A single tryptophan stands out at this site. It is the only one in the whole target chain, and it sits where a short loop runs into a strand. What does a binder need in order to settle around it? The target is the N-terminal domain of a resolvase from Ruminococcus, one of a family of enzymes that cut and rejoin DNA. The binder is a nanobody, which meets its target through three loops.

Target sequence: MAKQTTYNVGIYVRLSQEDERAGESLSIENQKKMLTEYVSKQEGWNLIEICEDDGYSGTSFDRPGIKQILDDAKSGKINLILCKDLSRFGRNYIEVGQYIDYIFPSFNIRFIALSDNVDTLDRNSSAMDLI

Starting binder sequence: QVQLVEYGGGSVQAGGYLRLSCVASGSSFIVLNMGWYRQAPGKERELVASIFINGNANYADSVKGRFTISRDNAKNTVYLQMNSLKPEDTAVYYCAAYVYRSGNSDYWGQGTQVTVSS

This is the structural model for those sequences.
């Protein structure tokens, strides 16, 4: 049986106004630069789209960029979601855990948060241990 | 606000070669995919070759083994090396790019004529 060797990648980036004022989080531009550079070096990873939520809190999934990338993952337009860290994806750890442990696997979607060393293809890690 | 400009079209004899290039310019954009389409008189526009940011390329069956697409991400430039040209390769060649700027959208060049005489 052939392994999954090709991924259709969606990059997700987010920054809240609070993150920006605090100065400790990467800007939207730097998140995009870091993530696109990473994808460009991965054999078999085709960058399909970038979805962005600039000026949005991660406390709910009622954000246009996150809705778009989740819809595209569900429909099969993409099968890998890449973000800088878990807090970019969401700050509600119960909801984040549900996506990582149940929803993404059920749709055969790979999820990666680079800075947190989260990769759902690596089944030895749990999102709850990293939040 | 992203512009694509093609270079390198022209006329050659059958069996010859040409190299096309296309430069994407503008501010604050990321090119996700670039490629070449062609349209001969009386025919529909068809994909010739495309290439993702990671270098993964796709080719139309009619050009496999003769054409090679490559890209320089630092220059936002795509190249098409066309070898063993045939009269049926005669067409207007259009550069196309799928680009993220404030959303994901397609951009097209003005086209460059390629003529292959027998």
């Amino acid at each position: 049986m052939a392994k999954q060797t090709t991924y259709n990648v969606g990059i997700y980036v987010r920054l809240s106004q609070e993150d920006e004022r605090a100065g400790e989080s990467l800007s939207i531009e730097n998140q995009k630069k870091m993530l696109t550079e990473y994808v460009s070096k991965q054999e078999g990873w085709n960058l399909i789209e970038i979805c962005e939520d600039d000026g949005y809190s991660g406390t709910s999934f009622d954000r246009p960029g996150i809705k778009q990338i989740l819809d595209d993952a569900k429909s099969g337009k993409i099968n890998l979601i890449l973000c800088k860290d878990l807090s970019r994806f969401g700050r509600n750890y119960i909801e984040v855990g549900q996506y990582i442990d149940y929803i993404f696997p059920s749709f055969n979607i790979r999820f990666i948060a680079l800075s947190d060393n989260v990769d759902t293809l690596d089944r030895n890690s749990s999102a709850m241990d990293l939040i | 606000q992203v512009q694509l400009v093609e270079y390198g079209g022209g006329s050659v004899q059958a069996g010859g070669y040409l190299r096309l290039s296309c430069v994407a310019s503008g501010s604050s954009f990321i090119v996700l995919n670039m490629g070449w389409y062609r349209q001969a008189p009386g025919k529909e526009r068809e994909l010739v070759a495309s290439i993702f940011i990671n270098g993964n390329a796709n080719y139309a069956d009619s050009v496999k083994g003769r054409f090679t697409i490559s890209r320089d991400n630092a220059k936002n430039t795509v190249y098409l090396q066309m070898n063993s040209l045939k009269p049926e390769d005669t067409a207007v060649y259009y550069c196309a790019a799928y680009v993220y700027r404030s959303g994901n959208s397609d951009y097209w060049g003005q086209g460059t004529q390629v003529t292959v005489s027998s």

Residues are numbered sequentially along each chain. The tryptophan is the target's W45. Beside it lie a helix carrying K32, K33, T36 and S40, and a strand running from W45 to E52. These surfaces offer positive charge, greasy patches and exposed backbone. Every structure and every binding outcome here is computed by a prediction model; none is measured in a laboratory. Whether any of these designs really binds is unknown.

The starting binder is our first baseline, and each step is compared with the baseline of its moment.

## Step 1: positions 52 and 98

Could F to W at position 52, together with Y to W at position 98, weaken the interaction with the target? Yes, the prediction is that it weakens it. In the baseline, the binder's F52, in the second loop, rests against the target's N46 and I48, while Y98, in the third loop, only grazes I48 and K77. With both tryptophans in place, the model no longer settles on a trustworthy arrangement, so there are no new contacts to read. Tryptophan is larger than either residue it replaces, and the extra bulk may be hard to accommodate. The baseline stays.

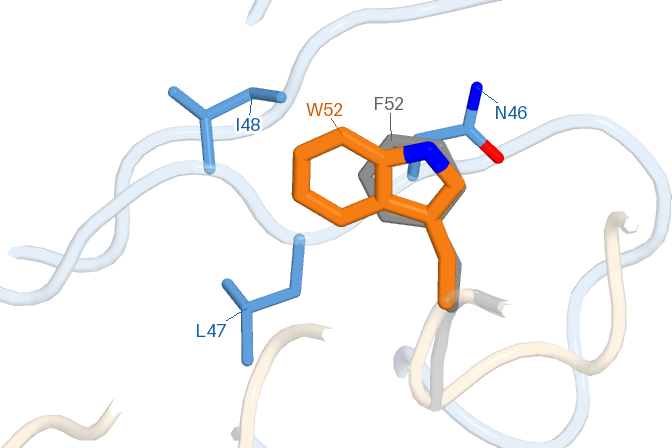
F to W at position 52, laid onto the earlier design's pose, with the old side chain in gray, the new one in orange and the target's N46, L47 and I48 in blue. Only one of the repeated predictions is pictured each time, with dashes for its possible hydrogen bonds; the description keeps to bonds found in a majority of the models.

## Step 2: the same two positions, smaller changes

Should F to L at position 52, with Y to F at position 98, be considered a gain-of-binding variant? No, it is predicted to lose binding. F52 again gives up its place against the target's N46 and I48, this time to a side chain that is greasy but not aromatic. Y98 loses only its hydroxyl, and its contact is marginal to begin with. No reliable pose emerges for the pair. The missing ring at 52 may matter, though the two substitutions are not separated here. The baseline is unchanged.

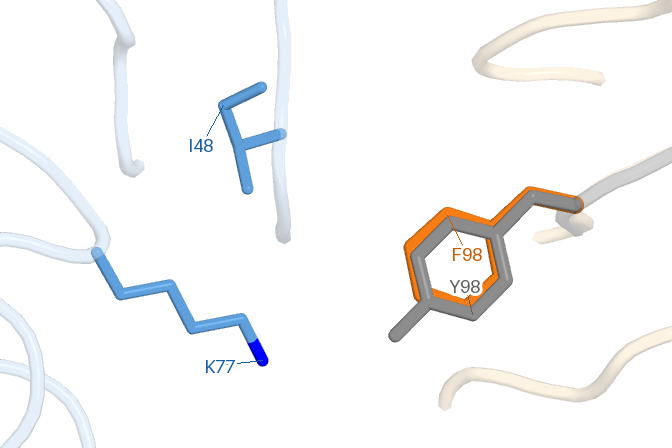
Y to F at position 98, laid onto the earlier design's pose, near the target's I48 and K77.

## Step 3: positions 30 and 56

Is this binder a worse binder after I to L at position 30 and N to L at position 56 than the baseline is? Yes, it is expected to bind worse. The binder's I30, in the first loop, lies against the target's K32, T36 and I50. N56, in the second loop, hydrogen-bonds to N46. The variant's interface cannot be modelled with confidence. One likely cost is plain: a leucine side chain cannot form the hydrogen bond that N56 makes. The baseline carries on as before.

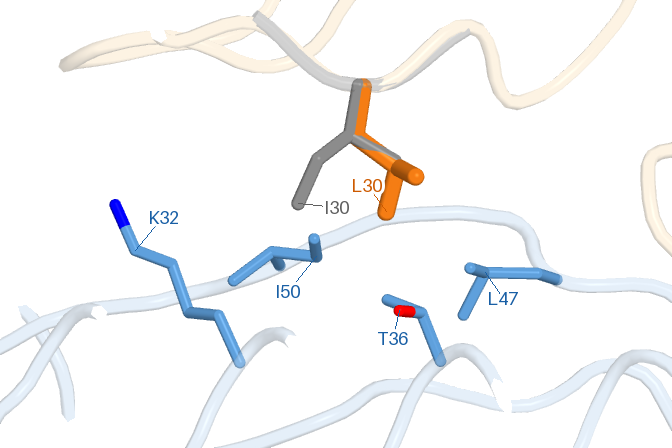
I to L at position 30, laid onto the earlier design's pose, with the target's K32, T36, L47 and I50.

## Step 4: positions 53 and 100

If we put I to T at position 53 and Y to W at position 100, does the binder become less sticky toward the target? Yes, less sticky, by the model's estimate. The binder's I53 sits against the target's S40 and L47. Y100, in the third loop, touches K32 and I50 and hydrogen-bonds to E52. The replacements have no dependable placement. Threonine is more polar than isoleucine, so it may be a poorer partner for L47, but the share owed to each substitution is unknown. Neither is kept.

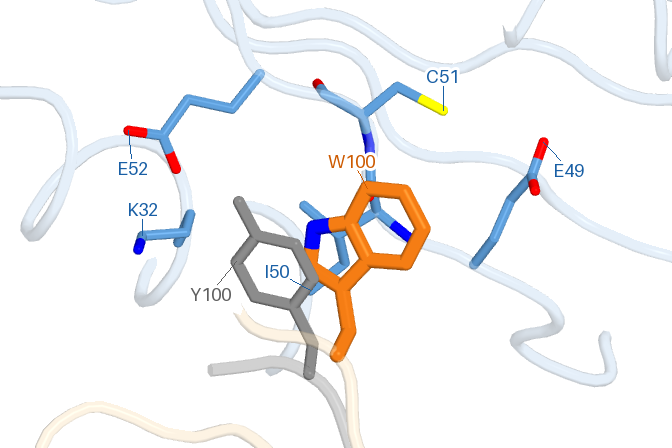
Y to W at position 100, laid onto the earlier design's pose, with the target's K32, E49, I50, C51 and E52.

## Step 5: positions 30 and 52

Does I to W at position 30, alongside F to N at position 52, cost us anything in binding to the target? Yes, binding is predicted to be lost. Position 30 starts out against K32, T36 and I50 of the target, and position 52 against N46 and I48. Once both change, the model is unsure how the binder sits. Asparagine is small and polar, so it probably cannot replace phenylalanine's greasy surface beside I48. What W30 contributes stays hidden. We return to the same baseline.

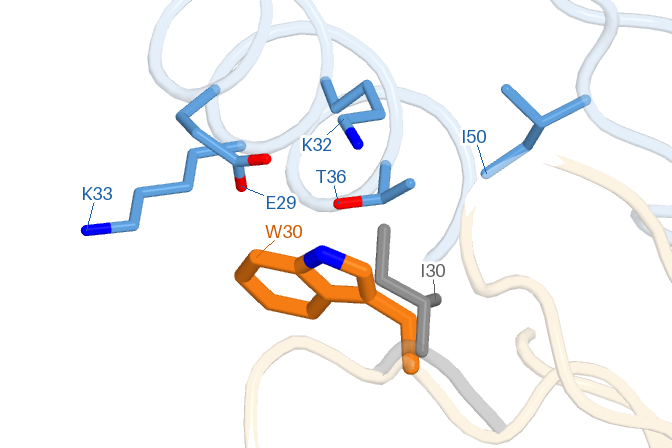
I to W at position 30, laid onto the earlier design's pose, with the target's E29, K32, K33, T36 and I50.

## Step 6: positions 54 and 100

Could N to T at position 54, with Y to R at position 100, weaken the interaction with the target? Yes, it likely does, according to the prediction. The binder's N54 touches the target's S40, and its side chain hydrogen-bonds to the backbone of Q42 and W45, right by our tryptophan. Y100 contacts K32 and I50 and bonds to E52. Neither new residue gets a firm position. An arginine at 100 could suit the negative E52, but it also brings positive charge close to K32, which may count against it. The baseline holds its place.

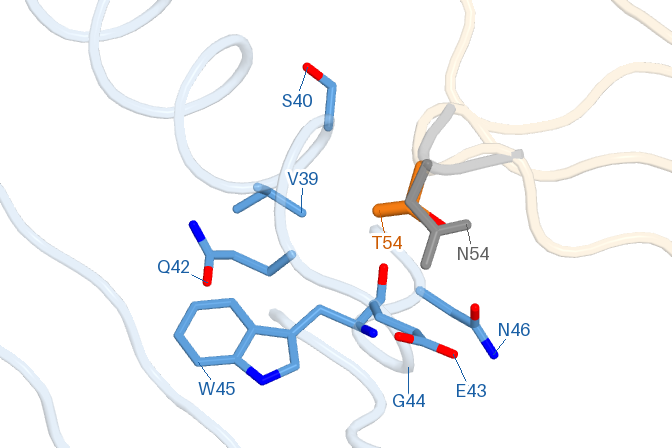
N to T at position 54, laid onto the earlier design's pose, with the target's V39, S40, Q42, E43, G44, W45 and N46.

## Step 7: positions 100 and 104

Should Y to L at position 100, with N to K at position 104, be considered a gain-of-binding variant? No, the model expects a loss. The binder's N104, in the third loop, rests on the target's E49 and hydrogen-bonds through its side chain to the backbone of I50. A lysine there looks tempting opposite negative E49, yet the pair still ranks below the baseline, and its pose is too uncertain to interpret. Leucine at 100 cannot make the hydrogen bond to E52 that Y100 makes, which may be part of the price. Both substitutions are dropped.

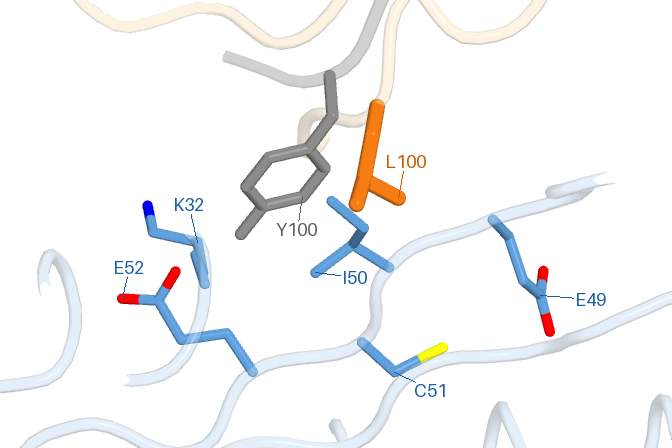
Y to L at position 100, laid onto the earlier design's pose, with the target's K32, E49, I50, C51 and E52.

## Step 8: positions 52 and 54

Is this binder a worse binder after F to I at position 52 and N to L at position 54 than the baseline is? Yes, it is predicted to bind worse. F52 covers N46 and I48, and N54 holds the backbone of Q42 and W45. The model offers no clear view of what replaces those contacts. A leucine at 54 has no means of hydrogen bonding through its side chain, so that hold on the target is probably gone. The baseline remains.

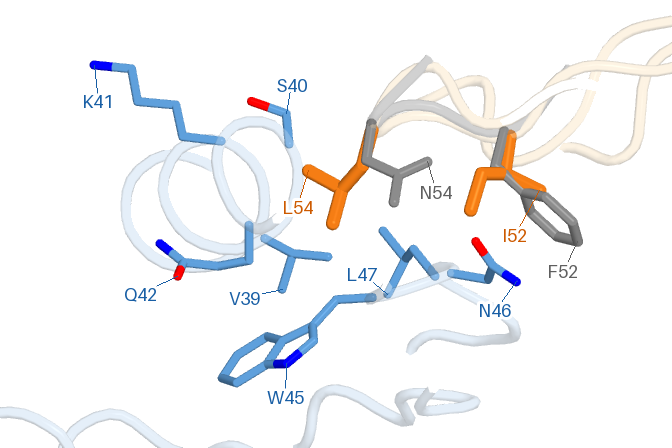
N to L at position 54 and F to I at position 52, laid onto the earlier design's pose, with the target's V39, S40, K41, Q42, W45, N46 and L47.

## Step 9: positions 32 and 52

With L to I at position 32 and F to N at position 52, does the binder become less sticky toward the target? Yes, less sticky, as computed. The binder's L32, in the first loop, sits on the target's L47, E49 and I50; F52 is on N46 and I48. The new pairing has no well-defined interface. Leucine and isoleucine are equal in size and both greasy, so the sharper chemical change is at 52, from an aromatic ring to a small polar group. That points to 52 without proving it. Neither substitution is carried forward.

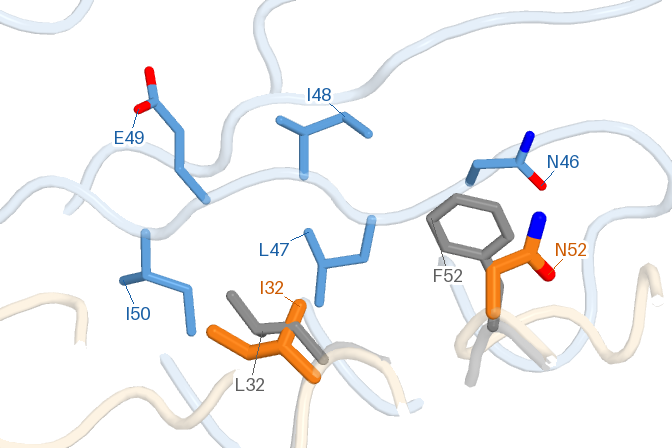
L to I at position 32 and F to N at position 52, laid onto the earlier design's pose, with the target's N46, L47, I48, E49 and I50.

## Step 10: positions 52 and 54 again

Does F to Y at position 52, with N to G at position 54, cost us anything in binding to the target? Yes, a loss is predicted. Tyrosine keeps the ring that lies near the target's N46 and I48, but glycine strips position 54 of its side chain. With it goes any side-chain hydrogen bond to the backbone of Q42 and W45, a likely reason for the loss. The resulting contacts cannot be assigned confidently. We keep the baseline.

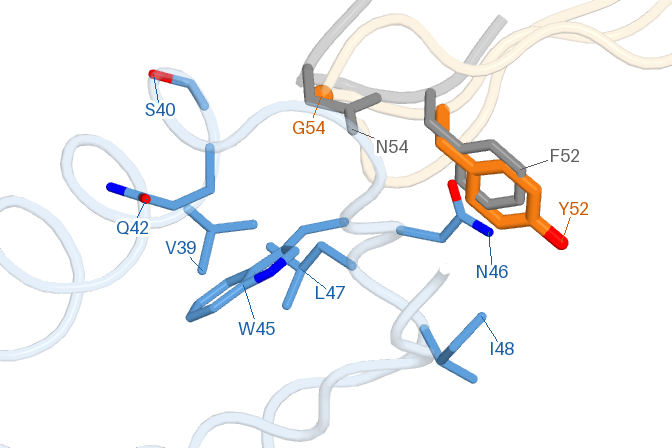
N to G at position 54 and F to Y at position 52, with the target's V39, S40, Q42, W45, N46, L47 and I48.

## Step 11: position 104 alone

Could N to D at position 104 weaken the interaction with the target? Yes, the model suggests it does. Only one residue changes, so the effect belongs to it. The baseline's N104 touches the target's E49 and bonds to the backbone of I50, whereas D104 has no settled placement. Aspartate is nearly the same size as asparagine but negatively charged, and repulsion from E49 is a reasonable explanation. N104 stays.

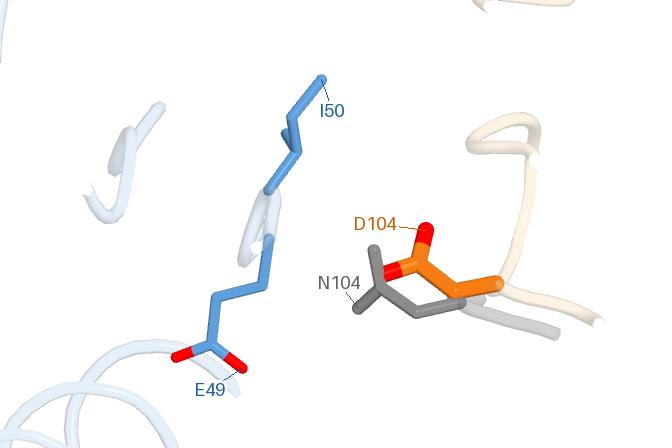
N to D at position 104, laid onto the earlier design's pose, with the target's E49 and I50.

## Step 12: positions 100 and 104 again

Should Y to L at position 100, with N to I at position 104, be considered a gain-of-binding variant? No, it is predicted to lose binding. Y100 bonds to the target's E52, and N104 to the backbone of I50. Both replacements have purely greasy side chains that cannot hydrogen-bond, which probably hurts, although I50 itself is greasy. Once more, the predicted pose is not firm enough to show where they go. The baseline is untouched.

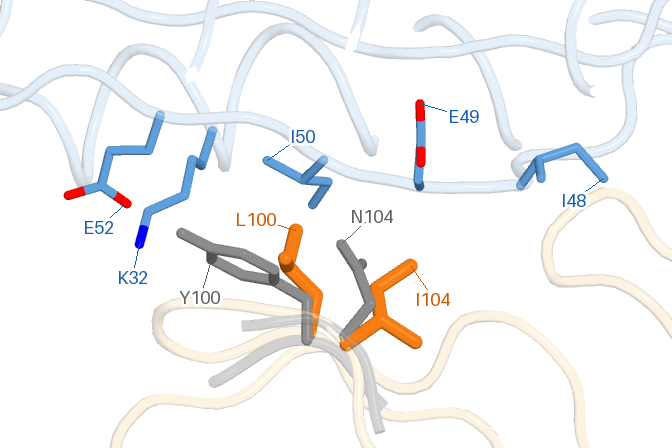
Y to L at position 100 and N to I at position 104, laid onto the earlier design's pose, with the target's K32, I48, E49, I50 and E52.

## Step 13: position 56 alone

Is this binder a worse binder after N to S at position 56 than the baseline is? Yes, the expectation is that it binds worse. N56 has one job in the baseline, a hydrogen bond to the target's N46. Serine can hydrogen-bond too, but it is shorter, and it may not reach. The model cannot say with assurance where S56 ends up. N56 is retained.

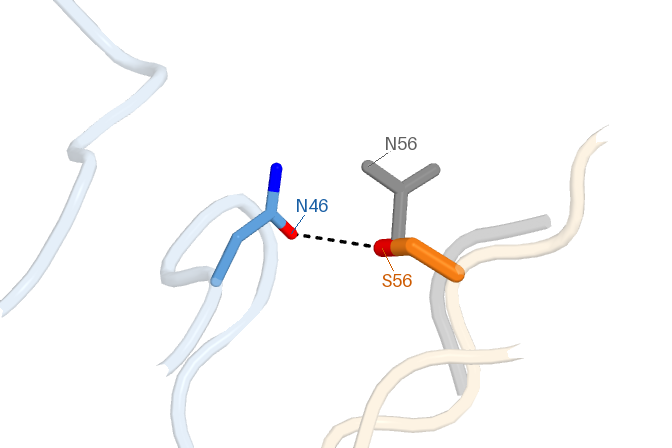
N to S at position 56, with the target's N46.

## Step 14: position 52 alone

If only F to N at position 52 is made, does the binder become less sticky toward the target? Yes, less sticky, in the model's judgment. Here is the substitution from two earlier pairs, now by itself, and it is unfavorable without any partner. The ring that lies against the target's N46 and I48 is gone, and N52 finds no reliable position. Loss of greasy, aromatic surface is the likely cause. F52 stays in the baseline.

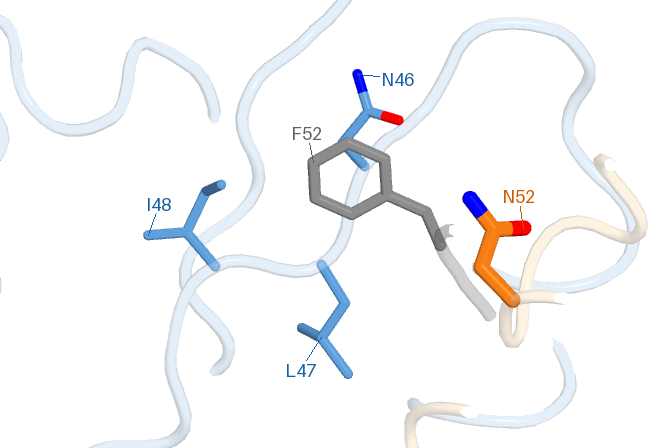
F to N at position 52, with the target's N46, L47 and I48.

## Step 15: position 32 alone

Does L to I at position 32 cost us anything in binding to the target? No, it is predicted to gain binding, and by a large margin. I32 keeps its contacts with the target's L47 and E49, picks up I48 and lets go of I50, while the neighboring F52 loses its contact with I48. That is a trade rather than an obvious gain, so the contacts do not explain the size of the effect. The branched isoleucine may simply suit this greasy patch better. I32 is carried forward into a new baseline.

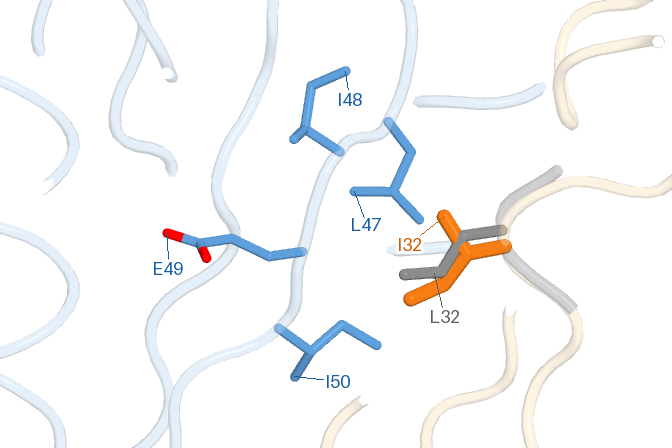
L to I at position 32, with the target's L47, I48, E49 and I50.

## Step 16: positions 30 and 98

Could I to F at position 30, with Y to R at position 98, weaken the interaction with the target? Unlikely; the prediction is that it strengthens it. F30 gives up the target's T36 and I50 but keeps K32 and adds K33. An aromatic ring can interact favorably with positively charged lysines, which may help. R98 still only brushes I48, as Y98 does. Elsewhere, the binder's unchanged I53 gains T36 and V39. The two substitutions are not tested apart, so the credit is shared. Both join the baseline.

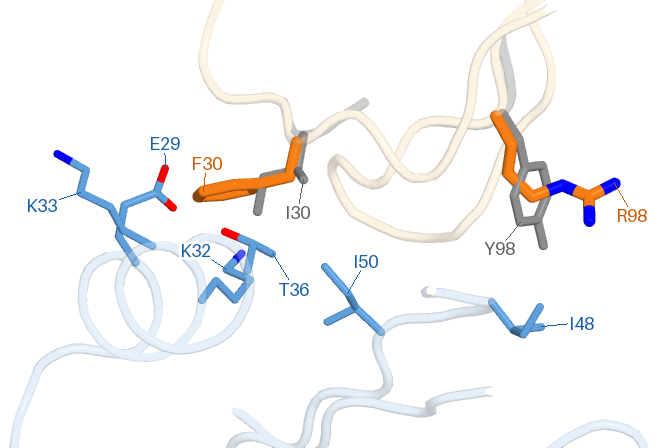
I to F at position 30 and Y to R at position 98, with the target's E29, K32, K33, T36, I48 and I50.

## Step 17: positions 33 and 52

Should N to S at position 33, with F to Y at position 52, be considered a gain-of-binding variant? No, it is predicted to lose binding, and heavily. Yet the contacts look almost intact. Position 33, in the first loop, has no steady contact with the target before or after, Y52 still lies on N46, and I32 even gains E49. Nothing in that list accounts for so large a drop. The baseline keeps N33 and F52.

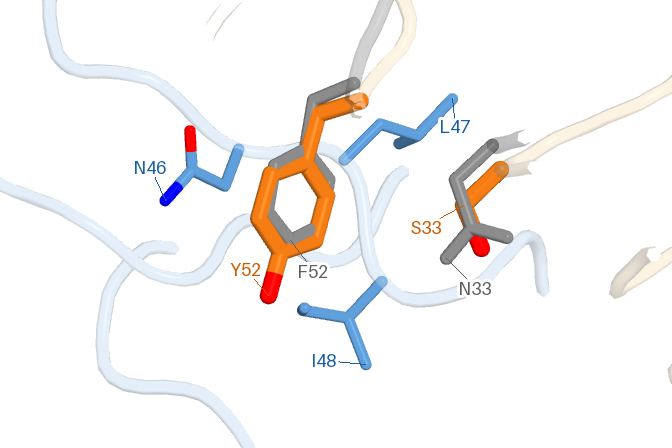
F to Y at position 52 and N to S at position 33, with the target's N46, L47 and I48.

## Step 18: positions 33 and 100

Is this binder a worse binder after N to S at position 33 and Y to N at position 100 than the baseline is? No, it is predicted to bind better. Y100 touches the target's K32, I50 and E52 and hydrogen-bonds to E52. N100 gives up E52, but hydrogen-bonds to K32 and to the backbone of I50 while still touching I50. The backbone of the binder's R101 also gains a hydrogen bond to K32, and N104 loses its contact with E49. The small polar asparagine may be better matched to this polar edge. S33 still has no steady contact, so its share is unclear. Both substitutions are carried forward.

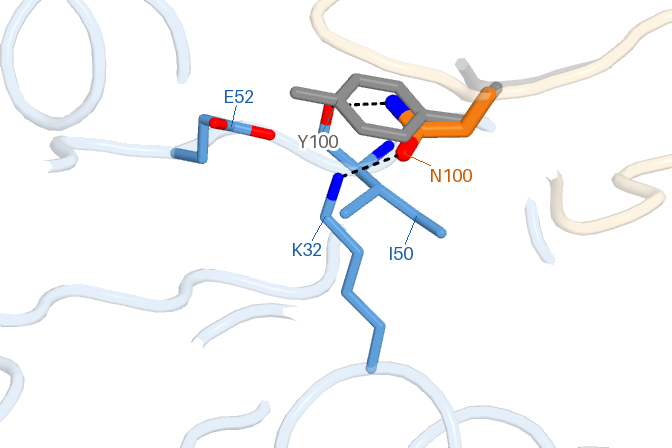
Y to N at position 100, with the target's K32, I50 and E52.

This last baseline is the best design overall, predicted to be far better than the start. It carries F30, I32, S33, R98 and N100.

Final binder sequence: QVQLVEYGGGSVQAGGYLRLSCVASGSSFFVISMGWYRQAPGKERELVASIFINGNANYADSVKGRFTISRDNAKNTVYLQMNSLKPEDTAVYYCAARVNRSGNSDYWGQGTQVTVSS

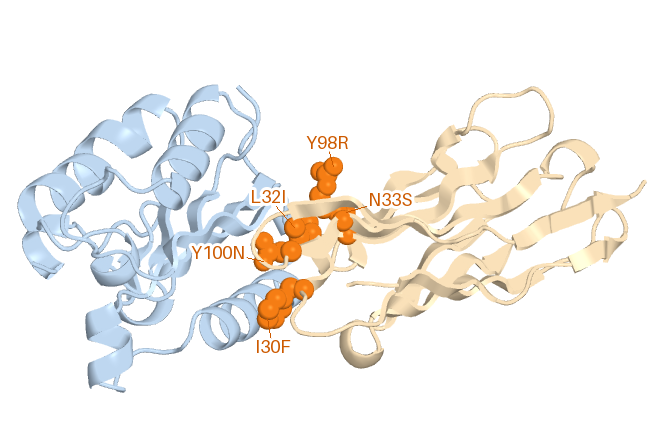
The whole final complex, with the target in pale blue, the binder in pale orange and the side chains that differ from the start as orange spheres.

## What does this target want from a binder?

The predictions favor a greasy center ringed by precise polar contacts. At position 52 they favor phenylalanine, set against the target's N46 and I48. Asparagine alone is unfavorable there, and tryptophan, leucine, isoleucine and tyrosine all appear in losing pairs. At 32, isoleucine is clearly preferred over leucine beside L47 and I48. At 53, isoleucine reaches T36, V39, S40 and L47; threonine fares badly, but only in company with another substitution.

Around that center, asparagine does the polar work. N54 holds S40, N46 and the backbone of Q42 and W45, and every replacement tried there sits in a losing pair. N56 bonds to N46, and even serine is a poor substitute. N104 bonds to the backbone of I50, and added negative charge near E49 is best avoided. At 100, asparagine looks best, engaging K32 and I50, while leucine, arginine and tryptophan appear only in losing pairs.

At 30, phenylalanine beside E29, K32 and K33 looks promising, though it arrives together with R98, whose own contact is faint. The role of S33 is also unresolved. So the predictions favor keeping F52 and the asparagines at 54, 56 and 104, and testing the paired substitutions one at a time.